Scientist: The target is cytochrome c6 from Euglena gracilis: GGADVFADNCSTCHVNGGNVISAGKVLSKTAIEEYLDGGYTKEAIEYQVRNGKGPMPAWEGVLSEDEIVAVTDYVYTQAGGAWANVS

The starting minibinder is: DRADVERRAKEFEERAEDFIREQNAAADPGDKKRLTKIRRKKILLKQLPEKFRNGEITEEELRAIHEAIKALN

Folding the sequences together gives this model.
């Protein structure tokens, strides 16, 4: 599922919903709403996962379609819950 | 200086190629899951030199992302 996809692919940069590369561009709802084009939506998160931006590489063609959907849903849920206060 | 940027970009390209070559050589040809992960790392690493050449990321960011991709499980 999405948690496994995140653990295997995203967690080296996004430890506990943070960001070890770009300070402040963490995976909390509040942070995503500020920095992500399209804000805190599944559509915007999925777009950035597929296409990348700056330091974040593009994952389209790397992860399967099911994996992209699953990890997008996971990030959306965690950003509004467990990672809501990450800084 | 553009010449220094190009030299650094090529150094990271070579490091990525060497890493992938070593990973493929160490992998059992029948281990499809590991081979898939190595292929994923290759695709990800190949994106970085051009991002650095065009100023999209700094050398510090390039180095950190390079290591983070190599460390994926």
């Amino acid at each position: 599922g999405g948690a496994d996809v995140f653990a295997d692919n995203c967690s080296t940069c996004h430890v506990n919903g943070g960001n070890v590369i770009s300070a402040g561009k963490v995976l909390s709802k509040t942070a995503i709403e500020e920095y992500l084009d399209g804000g805190y939506t599944k559509e915007a998160i999925e777009y950035q996962v597929r296409n990348g931006k700056g330091p974040m590489p593009a994952w389209e063609g790397v992860l399967s379609e099911d994996e992209i959907v699953a990890v997008t849903d996971y990030v959306y849920t965690q950003a509004g819950g467990a990672w809501a206060n990450v800084s | 200086d553009r010449a220094d940027v190009e030299r650094r970009a090529k150094e990271f390209e070579e490091r990525a190629e060497d890493f992938i070559r070593e990973q493929n050589a160490a992998a059992d040809p029948g281990d499809k899951k590991r081979l898939t992960k190595i292929r994923r790392k290759k695709i990800l690493l190949k994106q970085l030199p051009e991002k650095f050449r065009n100023g999209e990321i700094t050398e510090e960011e390039l180095r950190a992302i390079h290591e983070a991709i190599k460390a994926l499980n």

Colleague: All structures and binding outcomes here come from computation, not measurement.

Scientist: What does I57T do? The binder's loop residue I57 rests on target P55.

Colleague: It is predicted to destabilize the complex, so I57 stays. T57 still meets P55, but binder A68 and L72 lose contacts with target T12. A small polar side chain probably covers the proline ring less well.

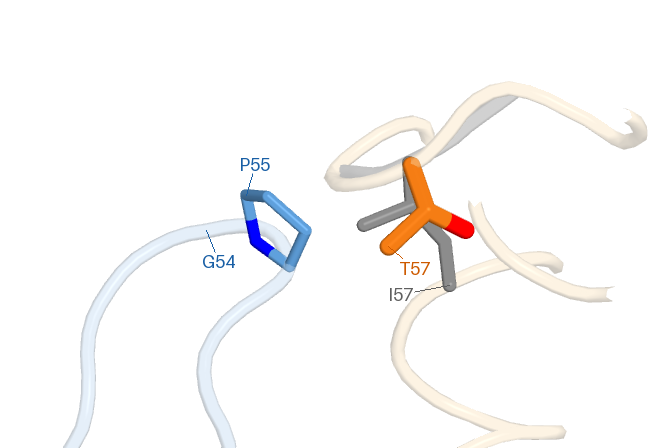
I57T beside target G54 and P55, with the old side chain gray, the new one orange and target residues blue. Each close-up shows one of several predicted models, with close polar atoms joined by dashes; a bond that most other predictions lack is treated as absent in the text.

Scientist: And A68R with L72Q? In helix 3, the A68 backbone hydrogen-bonds to target T12, while L72 in the tail touches target N9 and T12.

Colleague: Predicted affinity is about the same, and neither is kept. R68 reaches target C13 and V20, and both new residues bond to target backbone. Those bonds may only repay the cost of shedding water.

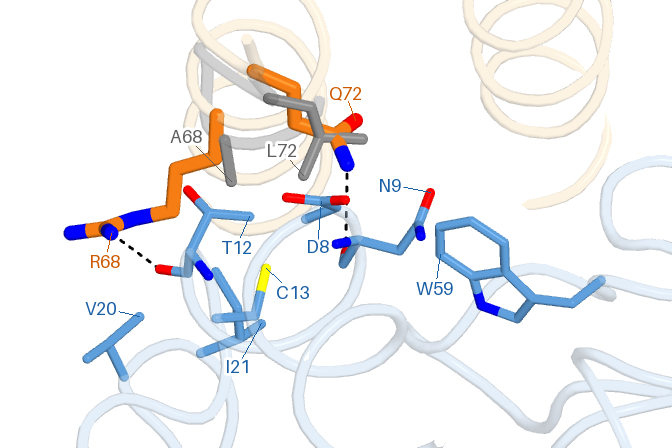
A68R and L72Q near target N9, T12, C13 and V20.

Scientist: What about I57M with E61Q? I57 touches target P55, and E61 in helix 3 touches target I21.

Colleague: This mutant scores above the start and becomes the running best. M57 stays on P55, while Q61 hydrogen-bonds to target S22 and the I21 backbone. Removing a charge beside nonpolar I21 may help, though neither change is isolated.

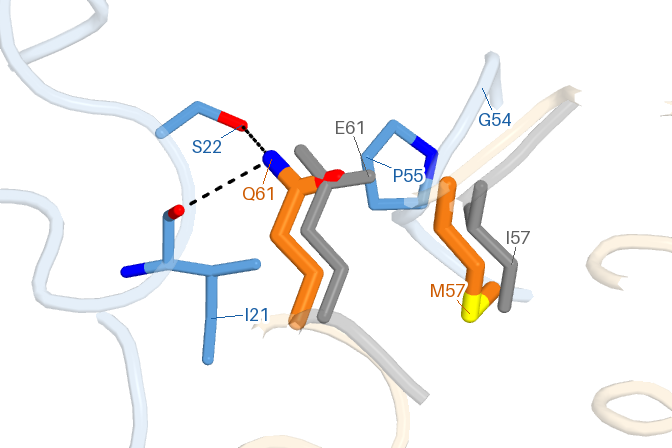
I57M and E61Q near target I21, S22 and P55.

Scientist: Take Q47I, K51M and M57F. In helix 2, Q47 lies on target P57 and bonds to the A58 backbone, and K51 bonds to the target's G54 backbone. M57 covers target P55.

Colleague: Predicted affinity is far lower, so all are dropped. The binder has no reliable placement. Nonpolar side chains cannot make those hydrogen bonds, a plausible cause, but phenylalanine's bulk could also matter.

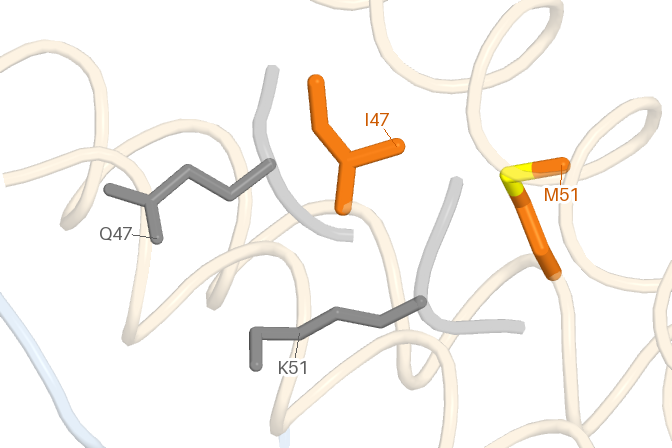
Q47I and K51M, with the old binder laid onto the new pose.

Scientist: How does R40N fare? R40 in helix 2 touches target V62, bonds to its backbone and forms a salt bridge with target E67.

Colleague: It is expected to help slightly and is carried forward. N40 keeps only the packing against V62, and binder A68 loses hold of target T12. The contacts don't explain the gain.

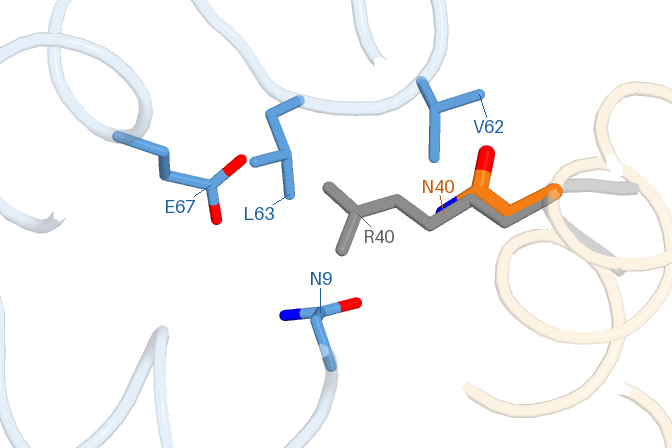
R40N near target V62, L63 and E67.

Scientist: And E56N? This loop glutamate lies against target G54.

Colleague: It scores far below the running best, so E56 stays. No dependable binding arrangement emerges. The negative charge might position the loop, but that is a guess.

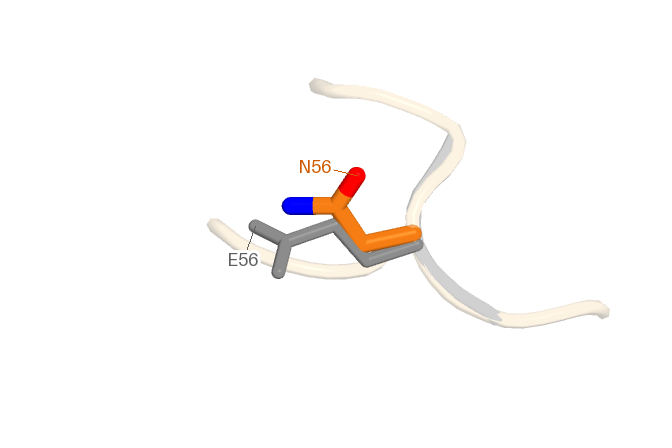
E56N, with the old binder superimposed on the new pose.

Scientist: What of N40I, L44I and A64F? N40 touches target V62, L44 sits on target P57, W59 and V62, and A64 grazes target I21.

Colleague: Together they are expected to hurt and are discarded. Both isoleucines keep the old partners and F64 lies on target V20 and I21, while binder L72 leaves target T12. The new shapes may fit less well, with no single change clearly responsible.

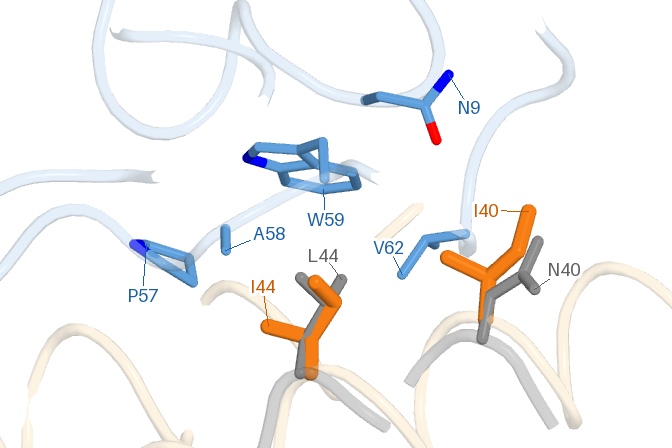
N40I and L44I near target P57, W59 and V62.

Scientist: What does L72Q do alone? The leucine touches target N9 and T12.

Colleague: It is predicted to stabilize the complex slightly and joins the running best. Q72 bonds to the N9 backbone, and binder A68 regains T12. An amide plausibly suits this polar stretch.

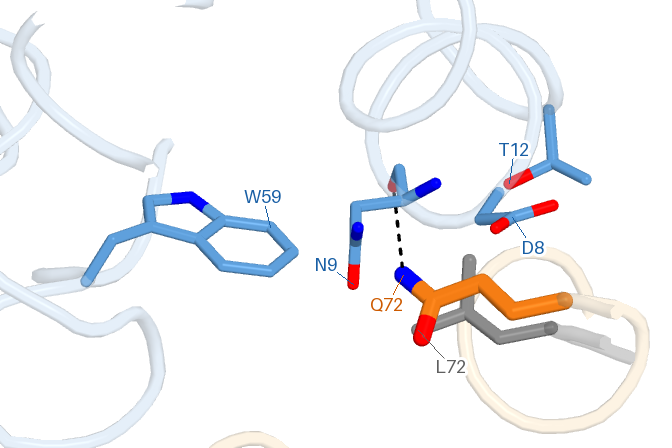
L72Q near target D8, N9 and T12.

Scientist: And E56V with M57K? These loop residues lie on target G54 and P55, respectively.

Colleague: The pair is expected to hurt greatly and is set aside. The docking is uncertain. Either losing the glutamate or putting a charge against the proline could be responsible.

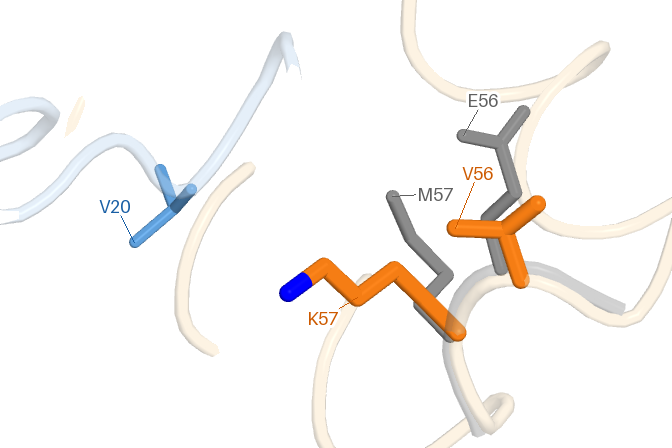
E56V and M57K, with the old binder laid onto the new pose and target V20 drawn.

Scientist: Consider I65W, A68H and N73I. I65 in helix 3 spans target I21 and P55, A68 meets target T12, and terminal N73 just brushes target D8.

Colleague: This mutant scores far below the running best, which stands. W65 reaches target C13, P57 and W59, H68 touches target T12 and C13, and I73 meets target N9 and W59. Binder Q72 loses N9. The larger residues may force a poorer fit despite their new contacts.

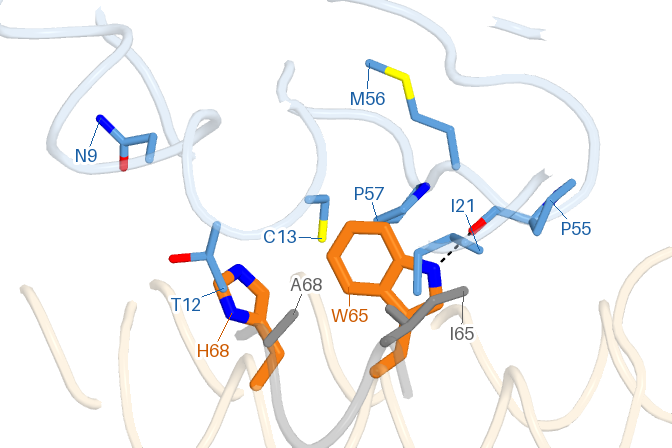
I65W and A68H near target T12, C13, P55 and P57.

Scientist: What about R2E with I65V? R2 in helix 1 has no lasting target contact, and I65 touches target I21 and P55.

Colleague: Predicted affinity hardly moves, and neither is adopted. V65 keeps I21 but loses P55, while binder N73 gains a backbone bond to target D8. A smaller nonpolar residue seems tolerable here.

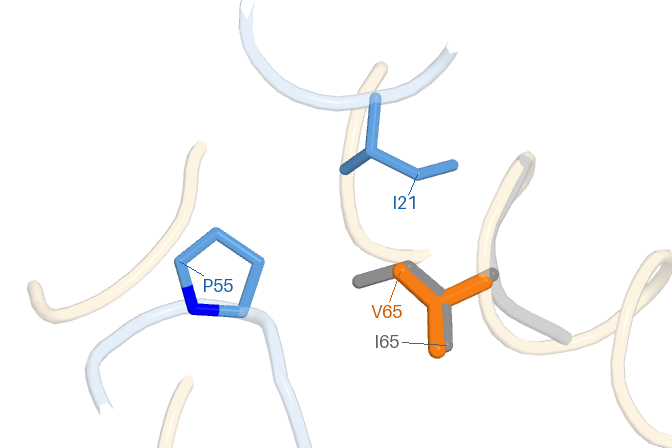
I65V beside target I21 and P55.

Scientist: And I65Q, at that same contact with target I21 and P55?

Colleague: It is predicted to destabilize the complex severely, so I65 remains. No trustworthy pose results. Burying a polar amide between two nonpolar side chains is probably costly.

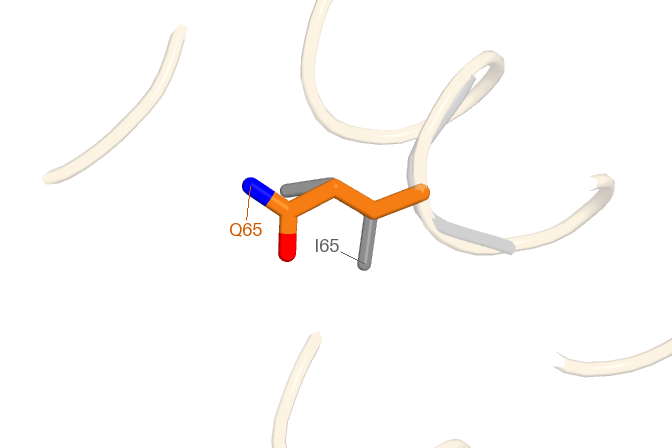
I65Q, with the old binder overlaid on the new pose.

Scientist: How about N40R with N73P? N40 rests on target V62, and N73 scarcely reaches target D8.

Colleague: The mutant scores level with the running best and isn't kept. R40 restores its bond to the V62 backbone and its salt bridge to target E67, and P73 lies against D8. Water may compete well enough that the bridge adds little.

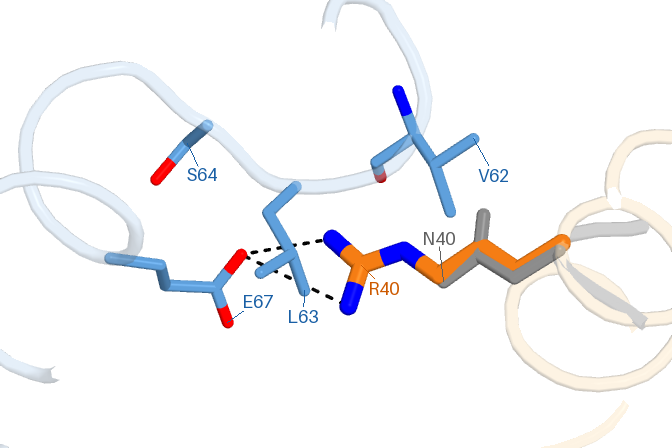
N40R near target V62, L63 and E67.

Scientist: Take I43L, L44V and Q72L. In helix 2, I43 touches target V62 and L44 covers target P57, W59 and V62. Q72 bonds to the target's N9 backbone.

Colleague: Predicted affinity is slightly higher, and all three are kept. L43 and V44 retain those partners, and L72 lies along target D8, N9 and T12. Binder R39 gains a bond to the V62 backbone, and binder Q61 reaches target P55. Since glutamine was slightly favored at 72 alone, helix 2 repacking may supply the gain.

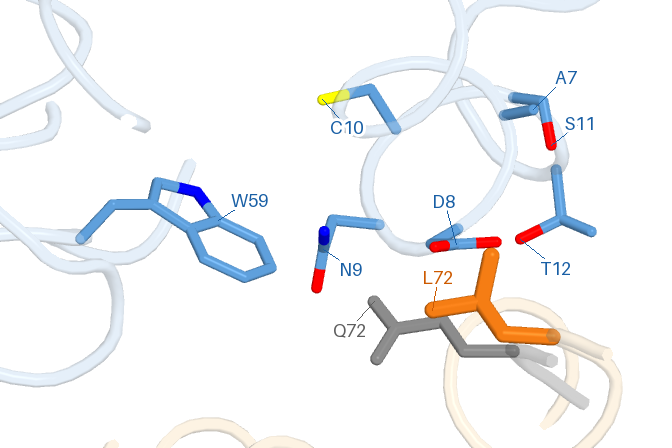
Q72L near target D8, N9 and T12.

Scientist: And N40R, Q61M and A68R? N40 touches target V62, Q61 touches target P55 and bonds to the I21 backbone, and A68 meets target T12.

Colleague: They are expected to make little difference, so the running best holds. R40 bridges to target E67, R68 reaches target C13 and V20, and M61 packs without the hydrogen bond. Binder K37 loses its salt bridge to target D8, and binder R39 its bonds to target G61 and V62, so gains and losses may cancel.

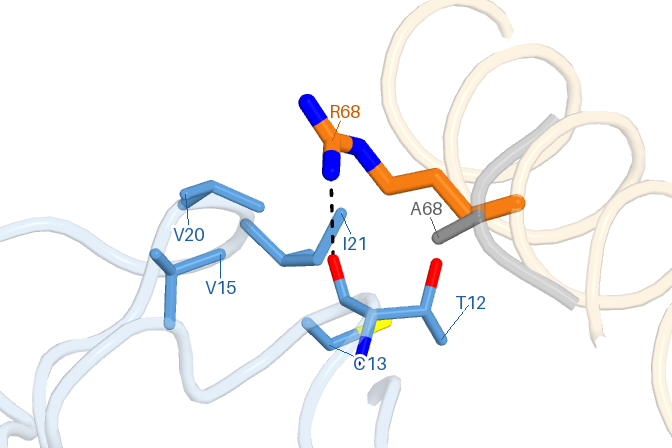
A68R near target T12, C13 and V20.

Scientist: What about Q61E with L72Q? Q61 bonds to the target's I21 backbone, and L72 touches target D8, N9 and T12.

Colleague: Predicted affinity is lower, and both are dropped. Q72 hydrogen-bonds to target A7, C10, S11 and T12, but E61 loses the I21 bond. As methionine seemed tolerable at 61, I suspect the charge more than the missing bond.

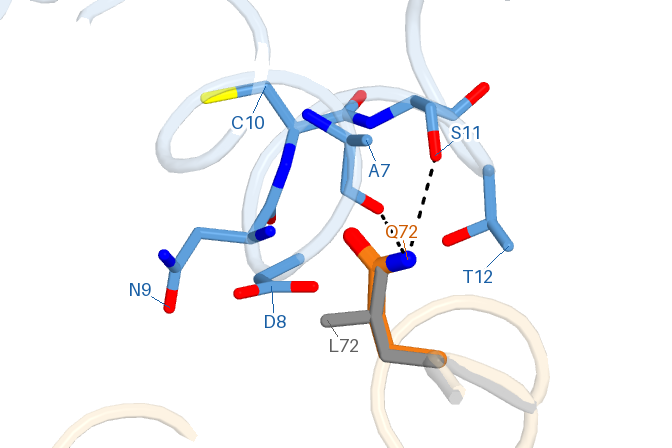
L72Q near target A7, C10, S11 and T12.

Scientist: And N40R, A64I and L72Q? N40 sits on target V62, A64 skims target I21, and L72 covers target D8, N9 and T12.

Colleague: The mutant scores about even with the running best and isn't adopted. R40 pairs with target E67, I64 meets I21, and Q72 bonds along the target helix. Binder K37 and R39 again lose their polar contacts, perhaps offsetting those additions.

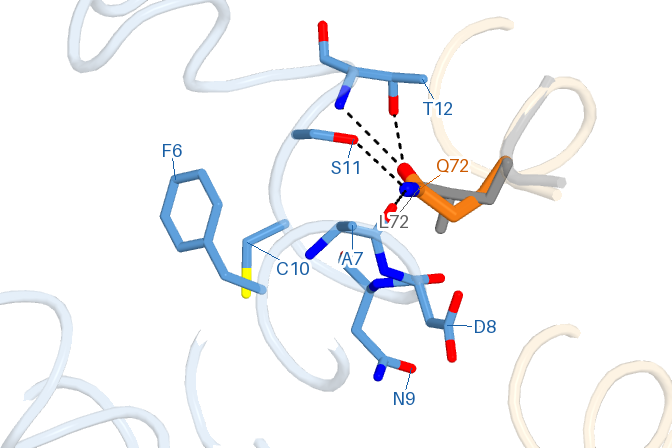
L72Q near target A7, D8, S11 and T12.

Scientist: Which design comes out best overall?

Colleague: The one carrying R40N, I43L, L44V, I57M and E61Q, with a confidently modelled interface and predicted affinity far above the start: DRADVERRAKEFEERAEDFIREQNAAADPGDKKRLTKIRNKKLVLKQLPEKFRNGEMTEEQLRAIHEAIKALN

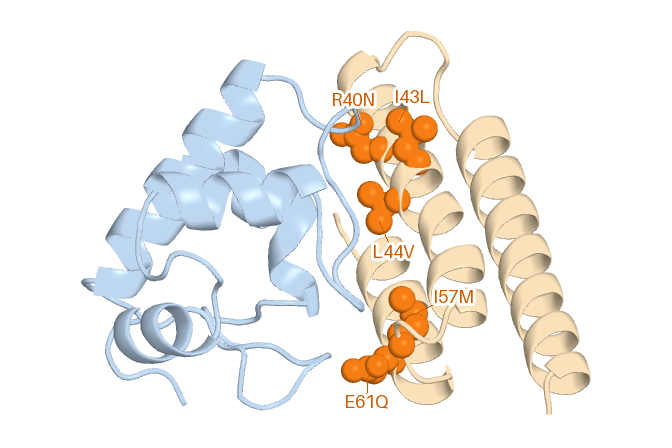
The whole final complex, with the target pale blue, the binder pale orange and side chains that differ from the start as orange spheres.

Scientist: So what does this target want from a binder?

Colleague: The predictions favor moderately sized nonpolar side chains on two patches: binder 43 and 44 over target P57, W59 and V62, and binder 57 and 65 over target P55 and I21. They also favor glutamate at binder 56 and, apparently, an uncharged residue such as glutamine at 61. Binder Q47 and K51 bond to target backbone and look worth keeping, though they were changed only in a group.

Binder 40 slightly prefers asparagine to arginine, and 72 accepts leucine or glutamine. The predictions argue against threonine at 57, glutamine at 65 and asparagine at 56, and less certainly against lysine at 57 or aromatic bulk at 57, 64 and 65. Extra hydrogen bonds and salt bridges around these patches bring little predicted benefit.